Student: What are the target and the starting binder?

Tutor: The target, from the Burkholderiales chemotaxis protein methyltransferase CheR, is: MGVEGMQAQAAGDLVVLVVDDNVDAADSLRCLLELLGCTAVTAYDGPSAVQLAAQARVQLAIIDLDLPGFDGCEVLRRLKSDASLAPERAVCLTGQGRSADRQRCLNAGFDEFWSKPLKMTDLSRALVSSQEAMRARLGQRGAVVLDADATERAR

The starting minibinder, 89 residues long, is: MSERLEKIREVLKRLLKQVERSRDKGESVDDYIGQAFQYIYVLVKDPKDRKEFLDELKEKFKSLGISEERIKFAEKMDEEEYRELIRGR

Folding the sequences together gives this model.
């Protein structure tokens, strides 16, 4: 059920934060996520990313390491310092891919480290993981309320 | 569907700008070419529409000066990767 199943299931349930100072990269990823059924918000620098996270509960954050102002690791640290801002899952995306950068991202609390350009297999895995985590959270809170999305995703 | 296809064309336009920028900076464009093909495979399900988008994309890459050999290689690799993706994980 890879990406095709995600397209049918992910409609509007996930909020994804994209942070990248390359506007075409950020906007193309936003549009891709929207076509896959997610709600996507984009920021082009660190401070804007923190402001956007305060406006919505973010399930997945995809954050470029190299940003103007403070870098992607600092963005995540600030998001995690406030439980209301912290994304459920965070991915570092960078063009360099050096092992020191990977360790720095892991120490900052990123769940994954991806090299640019984004690969659909990595994105699909992260979206599925975020959807599964959200579904489990709803189940723990008595998902009788609205597990309709889970049943419809079975198609 | 016309509305969805128009949004897909806008995504591809932005990806082409990224390829053009990388070319102009003397950076490798290969991974960005692959990314554009991956987007088409994921976003366009109808085989006829998909072929039209793929053909259009290849012509745009040629107009940017990218060799046909490099384009064919990237397309073949990304088609194989997409088939692995839909087979599950």
């Amino acid at each position: 059920m890879g990406v095709e199943g995600m397209q049918a299931q992910a409609a509007g349930d996930l909020v994804v934060l994209v942070v990248d100072d390359n506007v075409d990269a950020a906007d193309s990823l936003r549009c891709l996520l929207e076509l896959l059924g997610c709600t996507a918000v984009t920021a082009y620098d660190g401070p804007s990313a923190v402001q956007l996270a305060a406006q919505a509960r973010v399930q997945l954050a995809i954050i470029d390491l190299d940003l103007p102002g403070f870098d992607g690791c600092e963005v995540l640290r600030r998001l995690k310092s406030d439980a209301s801002l912290a994304p459920e899952r965070a991915v570092c995306l960078t063009g360099q891919g050096r092992s020191a950068d990977r360790q720095r991202c892991l120490n900052a609390g990123f769940d994954e480290f991806w090299s640019k350009p984004l690969k659909m297999t990595d994105l699909s895995r992260a979206l599925v993981s975020s959807q599964e985590a959200m579904r489990a959270r709803l189940g723990q809170r008595g998902a009788v309320v609205l597990d309709a999305d889970a049943t419809e995703r079975a198609r | 569907m016309s509305e969805r296809l128009e949004k897909i064309r806008e995504v591809l336009k932005r990806l082409l700008k990224q390829v053009e920028r990388s070319r102009d900076k003397g950076e490798s464009v290969d991974d960005y070419i692959g990314q554009a093909f991956q987007y088409i495979y994921v976003l366009v399900k109808d085989p006829k529409d998909r072929k039209e988008f793929l053909d259009e994309l290849k012509e745009k890459f040629k107009s940017l000066g990218i060799s046909e050999e490099r384009i064919k290689f990237a397309e073949k690799m990304d088609e194989e990767e997409y088939r692995e993706l839909i087979r599950g994980r």

Student: Where do they meet?

Tutor: Binder helix 1 lies along the target helix running from acidic D24 to hydrophobic L35. Binder helix 2 reaches target L32, P117 and M120, and helix 4 sits near target T121. All structures and binding outcomes here are computed, and none has been measured.

Student: The first candidate has Y39F and V42F in helix 2. Both original residues touch target M120, and Y39 also meets target L32. How does recognition change?

Tutor: Predicted recognition worsens, so the starting design stays. The phenylalanines keep those contacts, but binder Q18 loses its hydrogen bond to target S28. Neither mutation can be blamed individually.

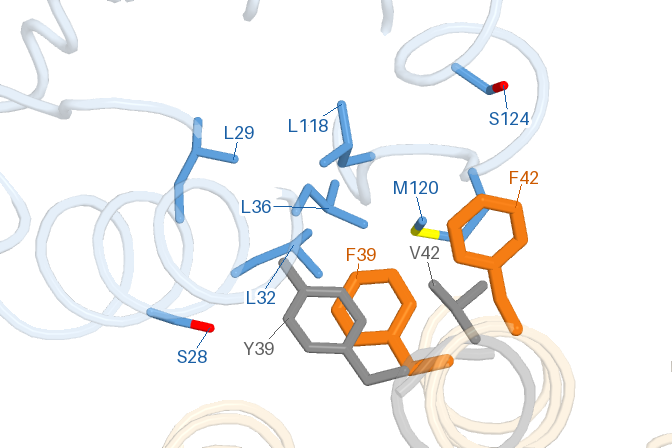
Y39F and V42F near target L32 and M120, with old side chains gray, new ones orange and target residues blue. Dashes in these pictures mark polar contacts in a single prediction; only those that persist from model to model count as bonds in the text.

Student: Should Q35T and E81I go into affinity maturation? Binder Q35 rests on target P117, while E81 in helix 4 has no steady contact.

Tutor: Yes, they are predicted to boost binding, making this the best design so far. T35 keeps the proline contact, and I81 grazes target T121. The binder shifts, and its Y39 gains a hydrogen bond to the backbone of target L118, which may help offset lost salt bridges.

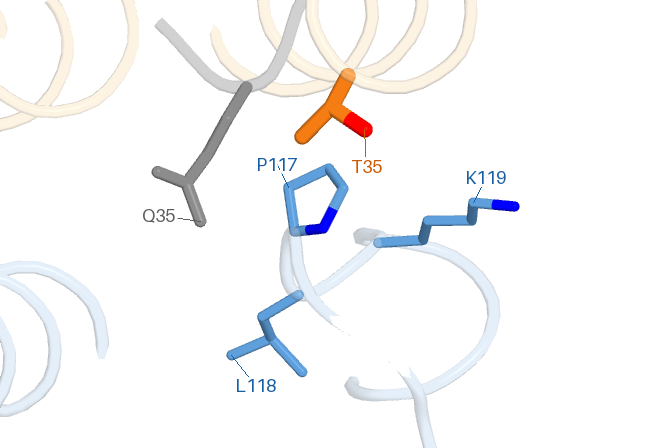
Q35T beside target P117, L118 and K119.

Student: Do V11L, R14L and V42F make association less stable? V11 touches target C31, R14 target D24 and A25, and V42 target V3 and M120.

Tutor: No, modelled association becomes more stable, and all three join the best design so far. The pose shifts: L11 spans target S28, C31 and L32, L14 lies against target D27 and S28, and F42 stays on target M120. Leucine's longer reach at 11 plausibly fills space that valine leaves empty, though the credit is shared.

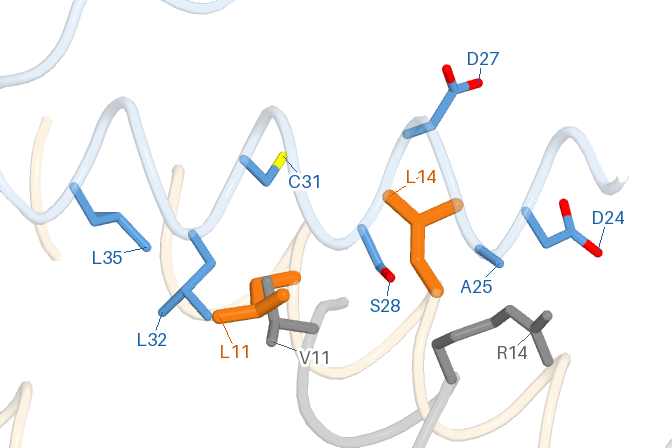
R14L and V11L against target D27, S28, C31 and L32.

Student: Do L11I, L15V and Q38E push affinity up or down? L11 covers that patch, L15 brushes target S28, and Q38 hydrogen-bonds to target M120's backbone.

Tutor: Down sharply, in the prediction. I11 trades target S28 for L35, V15 has no steady contact, and binder Q18 loses its hold. E38 adds a backbone hydrogen bond to target T121, evidently not enough. Beta-branched side chains may fit this part of helix 1 poorly.

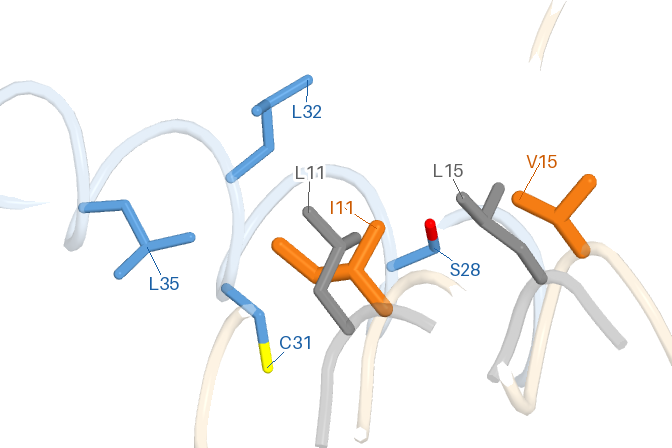
L11I and L15V near target S28, C31, L32 and L35.

Student: How do Q18N and D31E alter recognition? Q18 touches target D24 and A25 and hydrogen-bonds to S28, while D31 sits on target P117.

Tutor: Predicted recognition worsens. E31 still meets the proline, but N18 only skims target N22 and A25. Being one carbon shorter, asparagine probably cannot reach the serine.

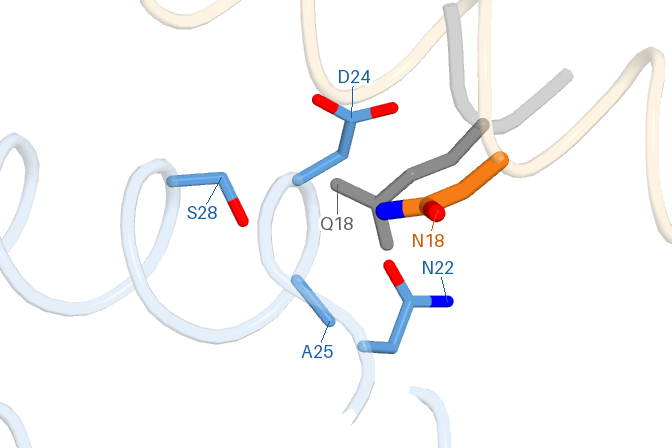
Q18N near target N22, D24, A25 and S28.

Student: Should I8L, Y39M and L43K go forward? I8 touches target L35, Y39 and L43 both meet target L32 and M120, and L43 also reaches L35. Y39 has its backbone hydrogen bond too.

Tutor: No, they are predicted to undermine binding badly. In a shifted pose, L8 keeps its contact, while M39 moves onto target L32, L35 and L36 without that bond. K43 hydrogen-bonds to target L35's backbone but leaves L32 and M120. A charge probably suits this hydrophobic patch poorly.

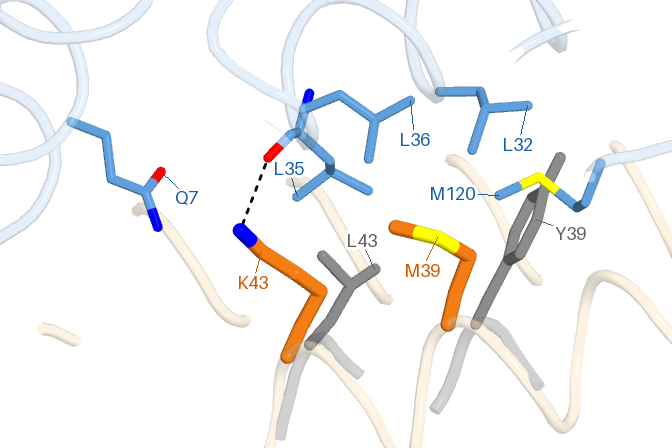
Y39M and L43K near target L32, L35 and M120, with the old binder laid onto the new pose.

Student: Do L11N, L14S and D31Y destabilise the complex? The leucines cover target D27, S28, C31 and L32, and D31 touches target P117.

Tutor: Yes, predicted association is far less stable. The binder cannot be placed reliably, so its new contacts are unknown. Swapping two leucines for small polar residues plausibly strips helix 1 of much of its packing.

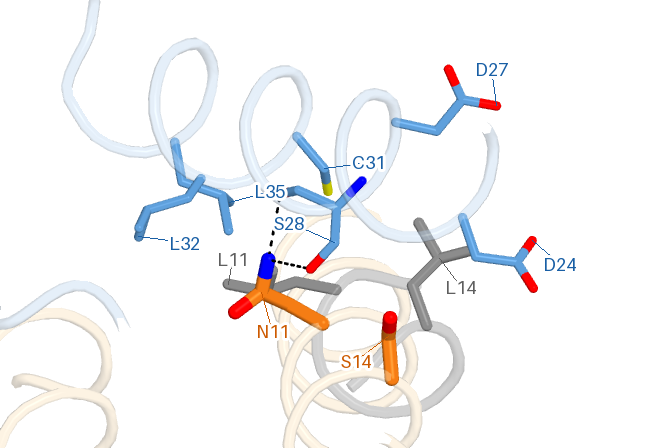
L11N and L14S with target D27, S28, C31 and L32.

Student: Which way do L14R, L43R and L85A move affinity? L14 touches target D27 and S28, L43 target L32, L35 and M120, and L85 grazes target T121.

Tutor: Far down, by the prediction, with no trustworthy binding arrangement. Earlier designs dock with arginine at 14, so I suspect the charge at 43 more, though nothing isolates it.

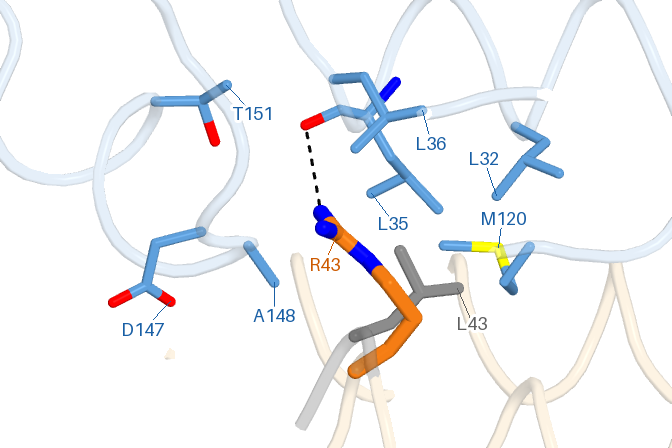
L43R with target L32, L35, L36 and M120.

Student: What do K7F and E10F do to recognition? K7 lies on target L35 and forms a salt bridge with E34, while E10 touches target C31.

Tutor: Predicted recognition becomes much worse. The rings meet target L35 and C31 respectively, but the salt bridge goes, and binder Q18 and L43 lose contacts. This edge of the site may need flexible, charged residues.

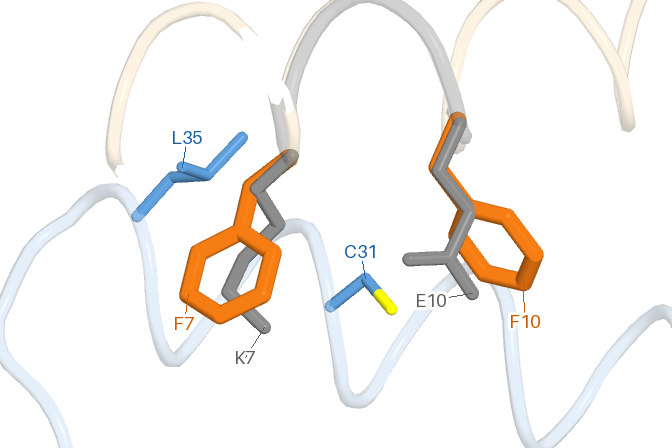
K7F and E10F near target C31 and L35, with the old binder laid onto the new pose.

Student: Should K7Y and D31E be included? They replace that same lysine and the aspartate on target P117.

Tutor: No, they are expected to weaken binding. Y7 touches target C31 and L35 and hydrogen-bonds to E34, while E31 keeps the proline contact. A neutral hydrogen bond may be a poor substitute for the salt bridge, although D31E could also contribute.

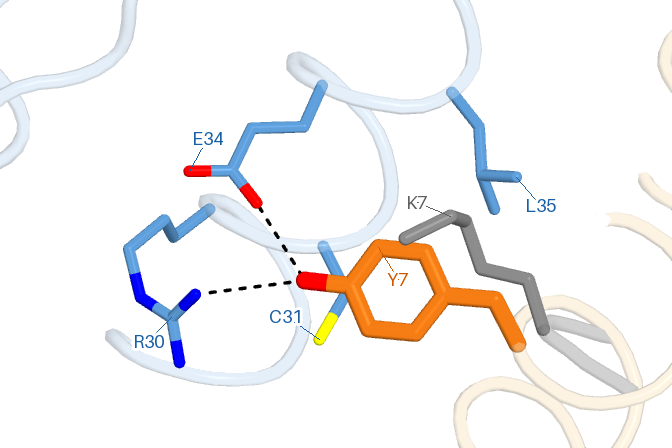
K7Y among target R30, C31, E34 and L35.

Student: Do I8W and L85S loosen the association? I8 rests against target L35, and L85 just reaches target T121.

Tutor: Yes, the modelled association is less stable. W8 only brushes target L35, and S85 has no steady contact. Binder K17 gains a salt bridge to target D24, but binder T35 slips off target P117. Tryptophan may be too bulky to pack well at 8.

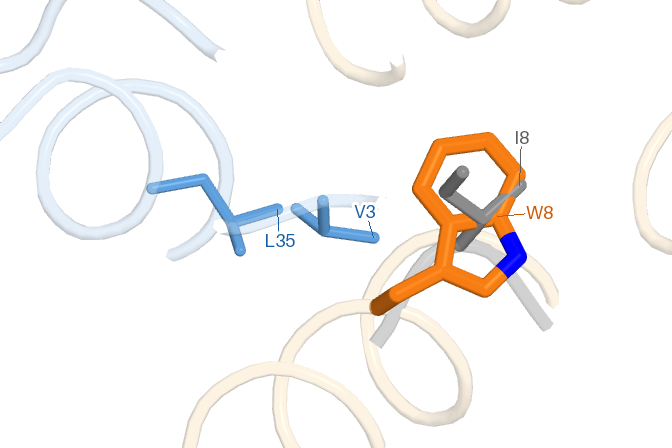
I8W near target V3 and L35.

Student: Do Y32F and Y39I raise or lower affinity? Y32 touches target P117, while Y39 meets target L32 and M120 and bonds to L118's backbone.

Tutor: They lower predicted affinity. F32 keeps its contact, but I39 hardly reaches its neighbours and cannot make the hydrogen bond. Binder L43 also loses target L32. Isoleucine probably leaves a gap where the ring sits.

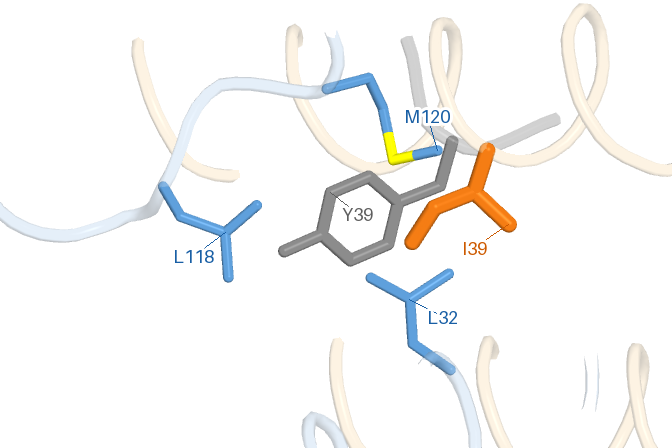
Y39I near target L32, L118 and M120.

Student: How do K17R and L85W affect recognition? K17 touches target D24, and L85 has only its glancing contact with target T121.

Tutor: Predicted recognition improves, and this becomes the best design so far. R17 forms a salt bridge with target D24, while W85 spreads across target V3, T121 and S124. The large ring seems to cover surface that leucine misses, though either mutation could drive the gain.

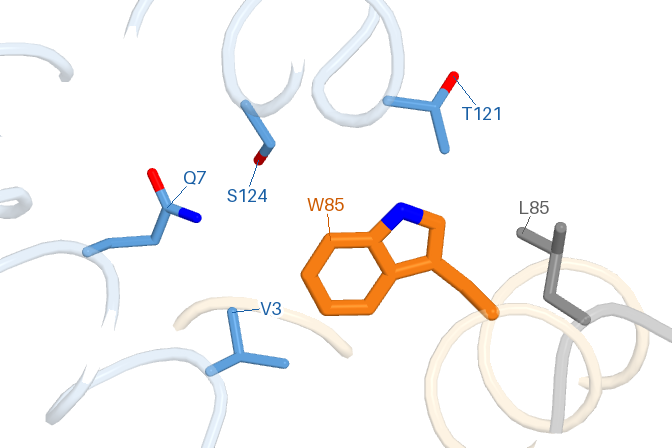
L85W against target V3, T121 and S124.

Student: Should Q18N and D31R be added? Q18 still holds target D24, A25 and S28, and D31 still touches target P117.

Tutor: No, they are predicted to undermine binding. R31 keeps the proline contact and gains a hydrogen bond to target K116's backbone, but N18 again loses the bond to target S28. That repeated loss suggests glutamine's length matters, although position 31 changes both times.

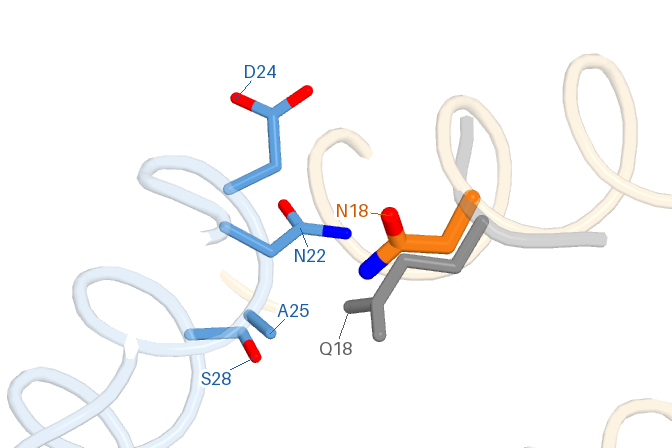
Q18N beside target N22, D24, A25 and S28.

Student: Do L11H and I81H make association less stable? L11 now contacts target S28, C31, L32 and L35, and I81 skims target T121.

Tutor: Yes, far less stable in the prediction. H11 hydrogen-bonds to target S28 but loses L35, binder Q18 loses its own bond to that serine, and H81 has no steady contact. A polar ring probably fits this largely hydrophobic spot less well than leucine.

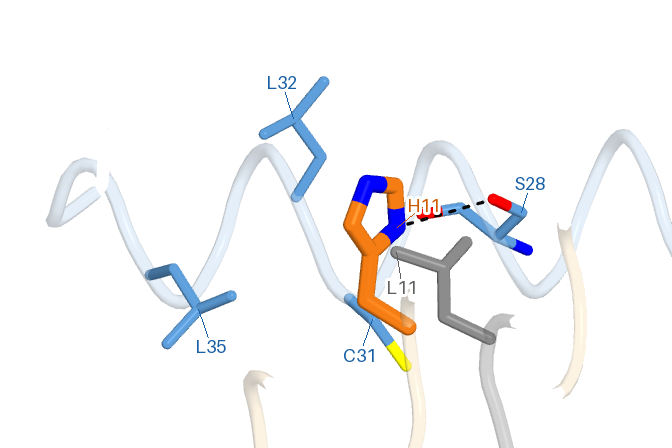
L11H against target S28, C31, L32 and L35.

Student: Which design is best overall?

Tutor: The one carrying V11L, R14L, K17R, Q35T, V42F, E81I and L85W. It has a confidently modelled interface and is predicted to bind far better than the start: MSERLEKIRELLKLLLRQVERSRDKGESVDDYIGTAFQYIYFLVKDPKDRKEFLDELKEKFKSLGISEERIKFAEKMDEEIYREWIRGR

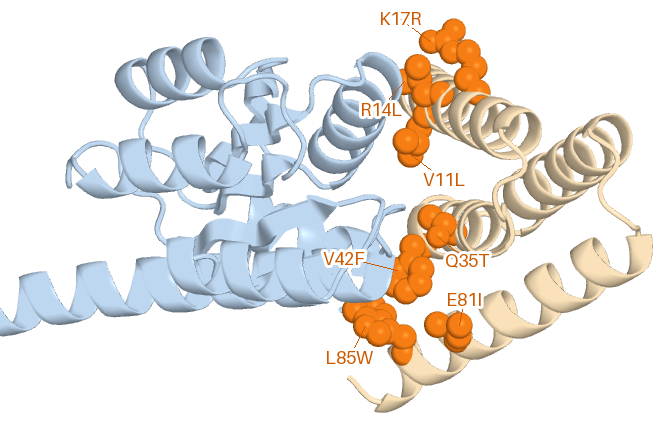
The final complex, with the target pale blue, the binder pale orange and side chains that differ from the start as orange spheres.

Student: So what does this target want from a binder?

Tutor: The predictions favor a hydrophobic centre, with binder L11, L43 and I8 covering target C31, L32 and L35 between them, and L14 alongside. Binder Y39 offers a ring for target M120 and a hydroxyl suited to L118's backbone, while F42 and W85 extend aromatic cover to target V3 and T121. Around the edge, they favor positive residues at binder 7 and 17 for target E34 and D24, and glutamine at 18 for target S28.

They argue against polar or beta-branched residues at binder 11, charge at 43, rings at 7, 8 and 10, shortening 18 and replacing Y39. Every candidate combines mutations, so these preferences remain inferences.